Designing a minibinder for Bacillus McjB

The target is the microcin J25-processing protein McjB C-terminal domain-containing protein from Bacillus.

Target sequence: MKKRALVKNHEYFTTVHAFVRMMLLNYDFEEAYEKIAIHLFPLYASAKQRGAGLLDIDELHRNGEYLYSLDEDDHLVTSCVSIALTIQSILFSNGSDADLMIGVKKIDDKLFSHAWVQMENGKSIDPNHKNKNLKVLQTYKMSAYAERWVLSLV

Starting binder sequence: MSKEEREKLEAYEEILRFIMKFYDTDDEEEKKLQKEAIDVIEGGDDYDLDELLKLLNKMYKVVE

In silico complex, binder last:
Amino acid sequence: MKKRALVKNHEYFTTVHAFVRMMLLNYDFEEAYEKIAIHLFPLYASAKQRGAGLLDIDELHRNGEYLYSLDEDDHLVTSCVSIALTIQSILFSNGSDADLMIGVKKIDDKLFSHAWVQMENGKSIDPNHKNKNLKVLQTYKMSAYAERWVLSLV
Amino acid sequence: MSKEEREKLEAYEEILRFIMKFYDTDDEEEKKLQKEAIDVIEGGDDYDLDELLKLLNKMYKVVE
């Protein structure tokens, strides 16, 4: 009954997520995002050269659900950003240039915000299923942030 | 943050990049080293900078 039915590669996902949370705690979001994008760009470029990685989308979704299940504190907004960024980072490092989506809606004069991933083919990865009827305020693409730095070379 | 803290963070960043590089690899050396690196990161503050740098040296030697 314990955690024997854990999702394949859960240690990998929790490790990446822990690092992403550490970055978000030590830097503001834009700086953390840029640093991650630049740091992972060599992996992205290499994976693109070899062809897209063989990522199992169900594995991404199930590990996203697992990460949400570990969040016992009332930090859902922070958790959704860190989990979405983790999934995006893993996709990017394997050659997939997905979008980090930030959306909002207003419920009874209170702002609800949410973060998730949208694949290049238009499919969303939103493990807690809260992206319905949100207005997208911002999207972030790691290649765009990393390419600004790379294009400044030479 | 202190200089030592920044150097450890930079080492962790590089170790993580190798962990992500070795995702789903078929190479047995890379699998073994990825598992070692995951265990180090999960150990948190139990490792000093010299131990992190030793791991990075192993990881550099394994890549082509």
């Amino acid at each position: 009954m314990k955690k024997r039915a854990l999702v394949k590669n859960h240690e990998y996902f929790t490790t990446v997520h822990a690092f992403v949370r550490m970055m978000l705690l030590n830097y503001d979001f834009e700086e953390a995002y840029e640093k991650i994008a630049i740091h992972l760009f060599p992996l992205y470029a290499s994976a693109k050269q070899r062809g897209a990685g063989l990522l199992d989308i169900d594995e991404l979704h199930r590990n996203g659900e697992y990460l949400y299940s570990l969040d016992e504190d009332d930090h859902l907004v922070t958790s959704c950003v860190s989990i979405a960024l983790t999934i995006q980072s893993i996709l990017f490092s394997n050659g997939s240039d997905a979008d980090l989506m930030i959306g909002v809606k207003k419920i009874d004069d209170k702002l609800f915000s949410h973060a998730w991933v949208q694949m290049e083919n238009g499919k969303s990865i939103d493990p807690n299923h809260k992206n319905k009827n949100l207005k997208v305020l911002q999207t972030y693409k790691m290649s765009a942030y990393a390419e600004r730095w790379v294009l400044s070379l030479v | 943050m202190s200089k030592e803290e920044r150097e450890k963070l930079e080492a962790y960043e590089e170790i993580l990049r190798f962990i992500m590089k070795f995702y789903d690899t078929d190479d047995e050396e890379e699998k073994k080293l990825q598992k070692e690196a995951i265990d180090v990161i999960e150990g948190g503050d139990d490792y000093d900078l010299d131990e992190l740098l030793k791991l990075l040296n192993k990881m550099y030697k394994v890549v082509e």

All structures and binding effects described here are computed, and none has been measured.

Q: What happens when binder methionine 20 changes to phenylalanine?

A: The candidate is predicted to bind more weakly. Met20, in the first helix, nestles among target Tyr12, Val16, Leu40, Ser89, Ile90 and Ser93. Phenylalanine yields no reliable complex, perhaps because a rigid ring cannot adapt to this largely nonpolar pocket.

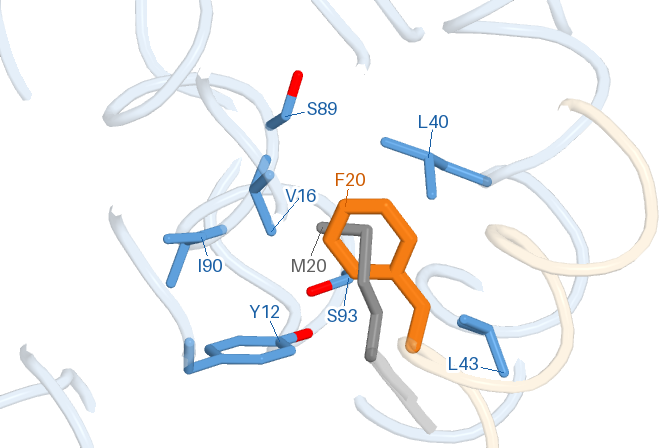
Methionine 20 to phenylalanine near target Tyr12, Val16, Leu40 and Ile90, with the old side chain gray, the new one orange and target residues blue. These views use one predicted model apiece and draw its polar contacts as dashes; a bond that most other predictions lack is treated as absent in the text.

Q: How does lysine 21 to leucine fare?

A: It ranks lower. Binder Lys21 lies against target Leu43, so leucine might seem a natural partner, but the candidate's placement is uncertain. Lysine may suit the spot by offering a nonpolar stem while its charged tip stays in water.

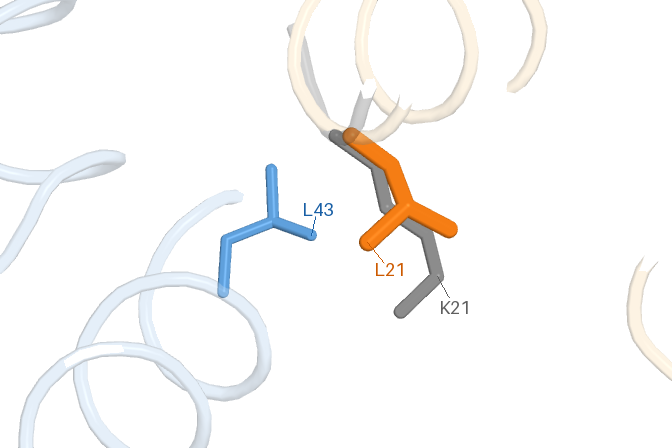
Lysine 21 to leucine, beside target Leu43.

Q: What about glutamate 13 to methionine, in the first helix?

A: This candidate is predicted to bind more tightly and becomes the reference. Both residues touch target Phe19, Met23 and His39 and share a hydrogen bond with His39 involving the backbone. Methionine probably suits these mostly hydrophobic neighbors better than a carboxylate does. Elsewhere, binder Met1 gains contact with target Tyr27 and binder Ile38 with target Glu11, although binder Asp39 now sits near Glu11's like charge.

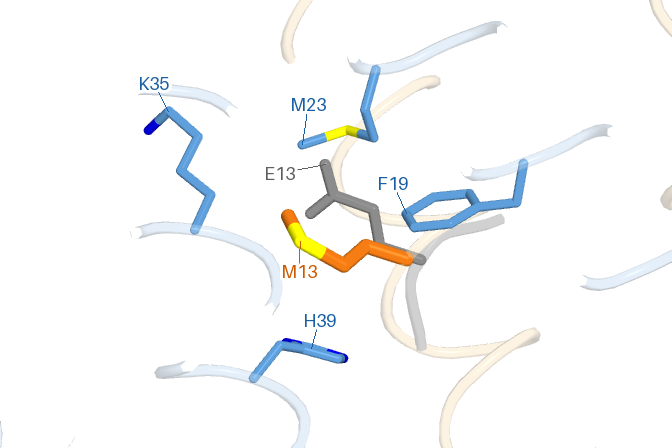
Glutamate 13 to methionine, with target Phe19, Met23, Lys35 and His39.

Q: With Met13 in place, what does isoleucine 19 to glutamine do?

A: Predicted binding is much worse. Binder Ile19 rests on target Tyr12, and the glutamine version has no dependable docked structure. A polar amide is probably a poor substitute for hydrocarbon against that ring.

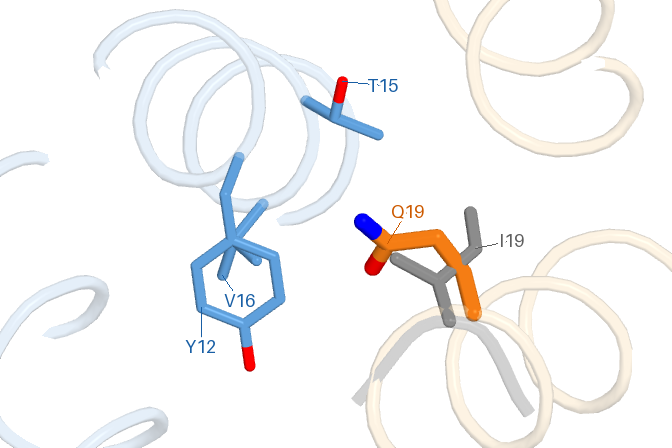
Isoleucine 19 to glutamine, with target Tyr12, Thr15 and Val16.

Q: In the second helix, how does isoleucine 38 to glutamate turn out?

A: It ranks far lower. Binder Ile38 leans on target Glu11 and Thr15. The candidate cannot be positioned with confidence, but a plausible cause is the loss of nonpolar packing, perhaps compounded by repulsion from Glu11.

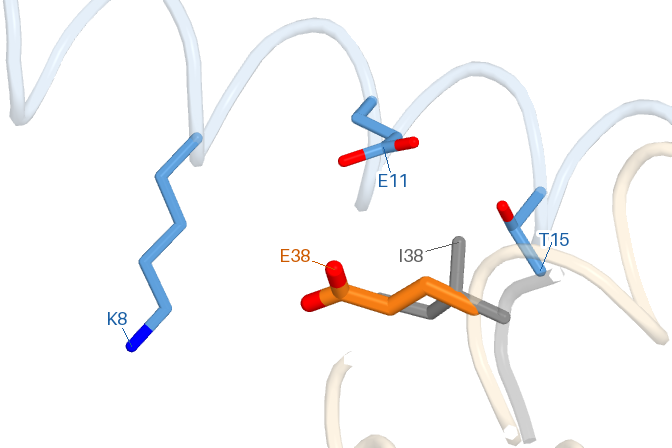
Isoleucine 38 to glutamate, overlaid on the reference pose, with target Lys8, Glu11 and Thr15.

Q: What follows from arginine 17 to glycine?

A: The binder is predicted to bind worse. Its Arg17 reaches across target His39 and Leu43. Glycine removes that side chain and tends to loosen helices, and either effect could explain why no trustworthy pose emerges.

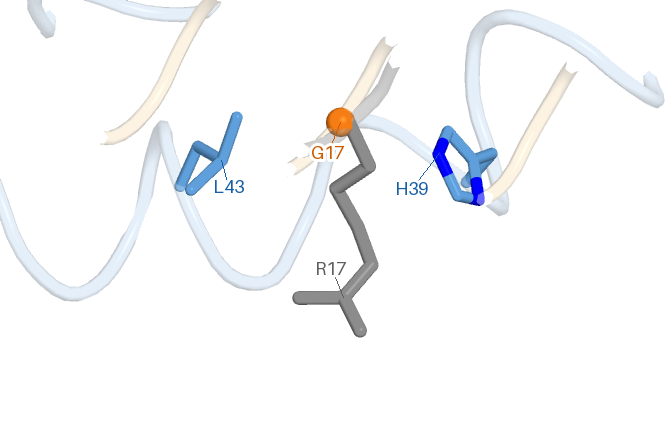
Arginine 17 to glycine, with target His39 and Leu43.

Q: And methionine 20 to glutamine?

A: This candidate is predicted to bind far more weakly. Glutamine resembles methionine in length and flexibility, yet gives no convincing complex. The pocket formed by target Val16, Leu40, Ile90 and their neighbors appears to need nonpolar character as well as fit.

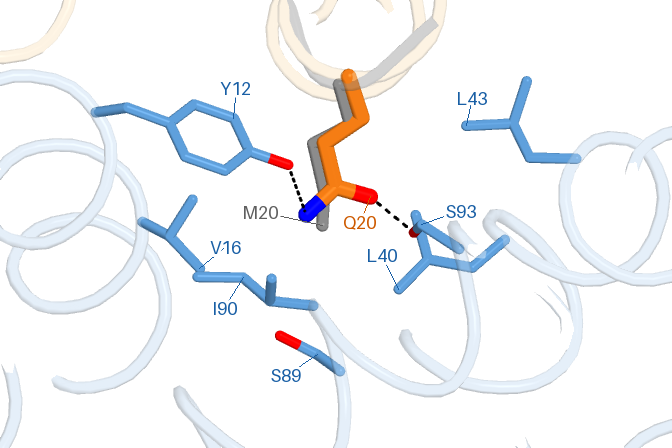
Methionine 20 to glutamine, with target Tyr12, Val16, Leu40 and Ile90.

Q: How does isoleucine 38 to lysine compare with the reference?

A: It ranks much lower. Lysine could in principle pair with target Glu11, but its binding geometry is unresolved. Since both charges fare badly here, losing isoleucine's compact hydrophobic contact with target Glu11 and Thr15 is the likelier explanation.

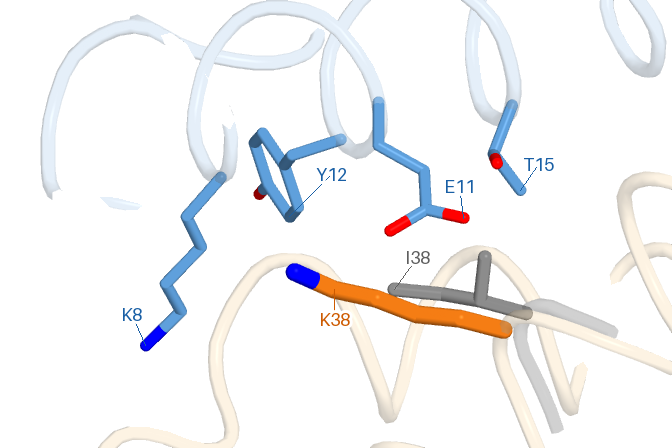
Isoleucine 38 to lysine, overlaid on the reference pose, with target Lys8, Glu11, Tyr12 and Thr15.

Q: What is the effect of glutamate 14 to threonine?

A: The ranking is essentially unchanged, and the edit is not kept. Binder Glu14 touches target His39 and forms a hydrogen bond with it involving the backbone, whereas threonine only grazes it. That contact seems to contribute little.

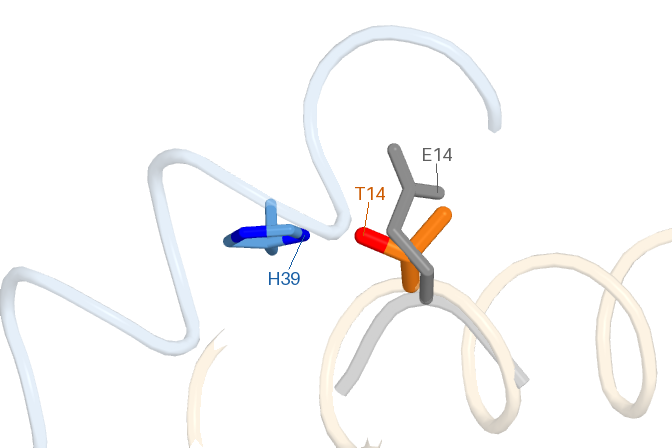
Glutamate 14 to threonine, beside target His39.

Q: What comes of tyrosine 23 to leucine, in the loop after the first helix?

A: It is predicted to bind worse. In the reference, binder Tyr23 lies against target Tyr12 and Leu55. Leucine leaves the docking in doubt. It may lack the ring's reach, and it has no hydroxyl for the hydrogen bond to target Glu59 modelled in the starting design.

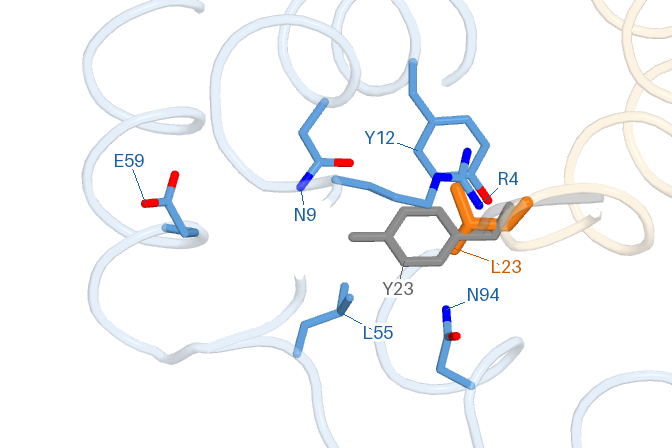
Tyrosine 23 to leucine, with target Tyr12, Leu55 and Glu59.

Q: Where does methionine 20 to lysine land?

A: It ranks far lower, without a credible pose. Replacing binder Met20 would put a charge among target Val16, Leu40 and Ile90, where shedding water is costly. Together with phenylalanine and glutamine, this suggests a pocket that favors a side chain both flexible and nonpolar.

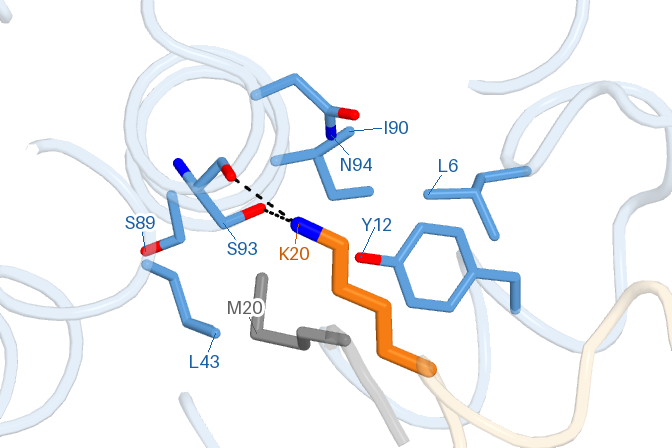
Methionine 20 to lysine, with target Tyr12, Leu43, Ser89, Ile90 and Ser93.

Q: What does glutamate 42 to histidine do in the second helix?

A: The candidate is predicted to bind much more tightly and becomes the reference. Binder Glu42 hydrogen bonds to target Thr15. Histidine keeps that bond and also settles its ring against target Thr14 and Thr15. The added packing may explain the gain, along with removal of a negative charge that sits near target Glu11 in the starting design.

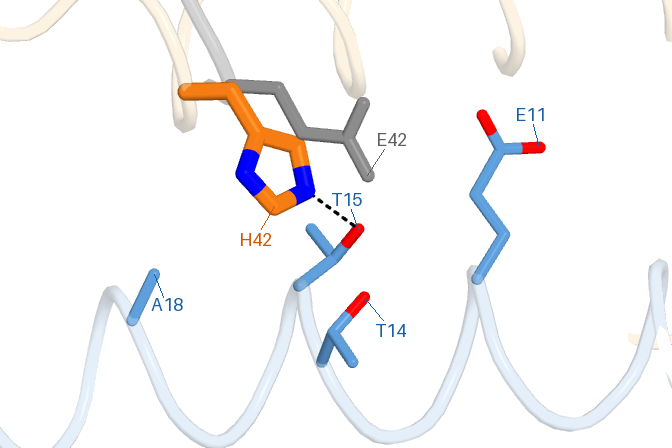
Glutamate 42 to histidine, with target Glu11, Thr14, Thr15 and Ala18.

Q: With Met13 and His42 carried forward, how does binder lysine 35 to glutamate fare?

A: It ranks about level, so the reference stands. This second-helix lysine forms a salt bridge with target Glu11, while glutamate makes no lasting target contact. The bridge appears dispensable, possibly because water competes for both charges.

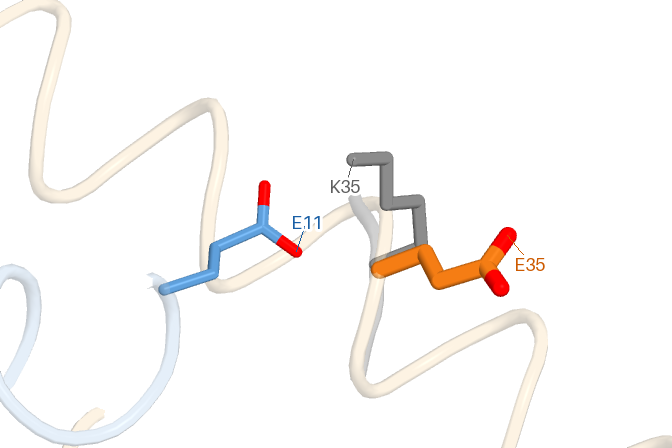
Binder lysine 35 to glutamate, near target Glu11.

Q: What about leucine 16 to phenylalanine, in the first helix?

A: Predicted binding is weaker. Binder Leu16 contacts target Val16 and Phe19, and phenylalanine extends this to target Leu40. Binder Ile41 also gains target Ala18 and Phe19, but binder Tyr12 loses its contact with Phe19. The larger ring may disturb neighboring packing, so the extra contacts bring no net benefit.

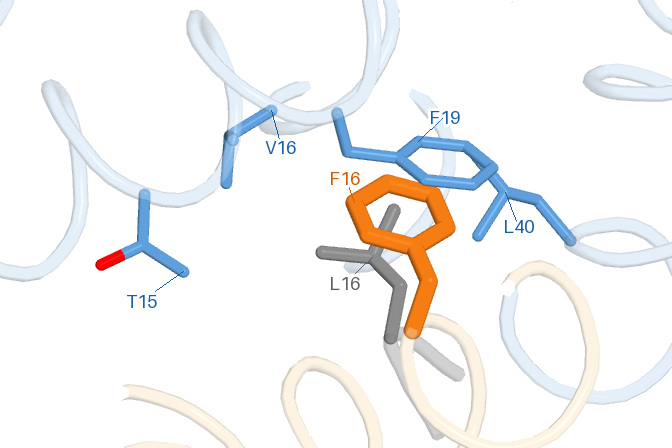
Leucine 16 to phenylalanine, with target Thr15, Val16, Phe19 and Leu40.

Q: How does isoleucine 19 to serine turn out?

A: It ranks lower. Serine gives up isoleucine's hold on target Tyr12 and makes no persistent contact of its own. Binder Glu10 gains a hydrogen bond to target His39 and binder Ile41 meets target Phe19, but these do not compensate. As with glutamine, the likely cost is lost hydrophobic cover for that tyrosine.

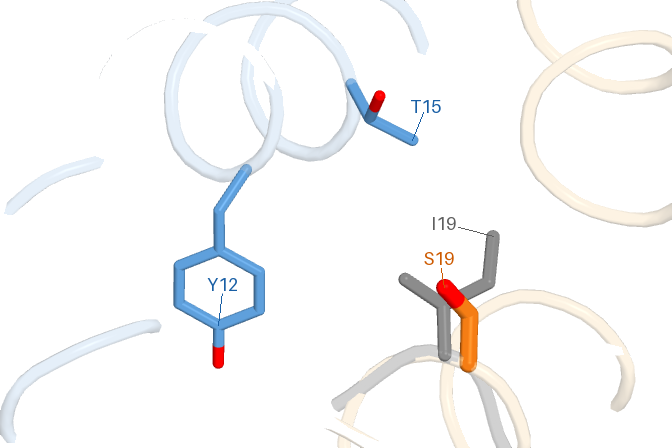
Isoleucine 19 to serine, with target Tyr12 and Thr15.

Q: What happens with arginine 6 to methionine, early in the first helix?

A: Predicted binding stays about the same, and the edit is not adopted. Binder Arg6 only brushes target Tyr27, and methionine has no stable partner. Binder Met13 and Arg17 gain hydrogen bonds with target His39, while binder Met1 loses target Asn26 and Tyr27, and binder Leu9 loses Asn26. These shifts may offset each other.

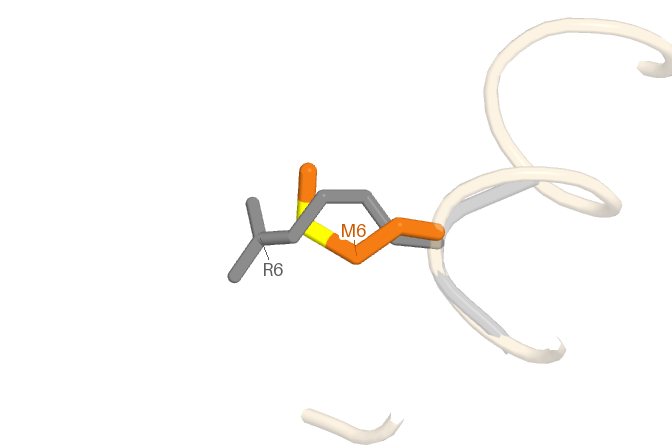
Arginine 6 to methionine, with the earlier binder overlaid on the new pose and no target residue near enough to draw.

The best design carries glutamate 13 to methionine and glutamate 42 to histidine. It ranks far higher than the starting design, and its interface is predicted with confidence.

Final binder sequence: MSKEEREKLEAYMEILRFIMKFYDTDDEEEKKLQKEAIDVIHGGDDYDLDELLKLLNKMYKVVE

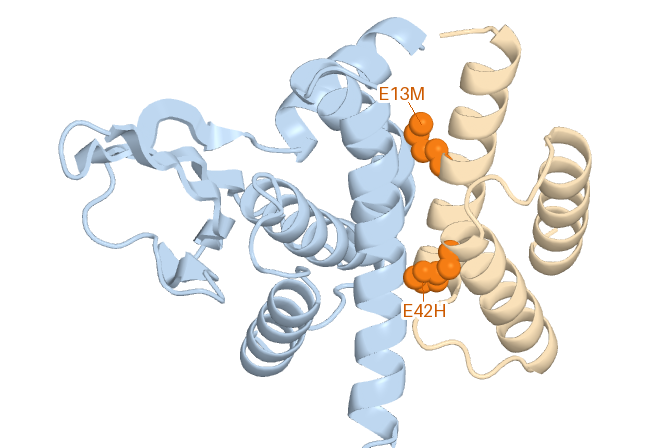
The whole final complex, with the target pale blue, the binder pale orange and the edited side chains, Met13 and His42, as orange spheres.

The predictions favor a first helix that presents well-fitted nonpolar side chains to the target's helices. Methionine suits binder position 20, in the pocket around target Val16, Leu40 and Ile90, and position 13, against target Phe19 and Met23. Leucine is preferred to phenylalanine at position 16. Target Tyr12 is best covered by binder Ile19 and Tyr23, the latter also hydrogen bonding to target Glu59. The long side chains of binder Arg17 and Lys21 are worth keeping beside target Leu43.

On the second helix, the predictions favor isoleucine at position 38 against target Glu11 and Thr15, and histidine at position 42, where it can both pack and hydrogen bond at target Thr15. Binder positions 6, 14 and 35 tolerate the edits tried. The changes to avoid are polar groups at positions 19 and 20, either charge at 38, bulky rings at 16 and 20, glycine at 17, and leucine at 21 or 23.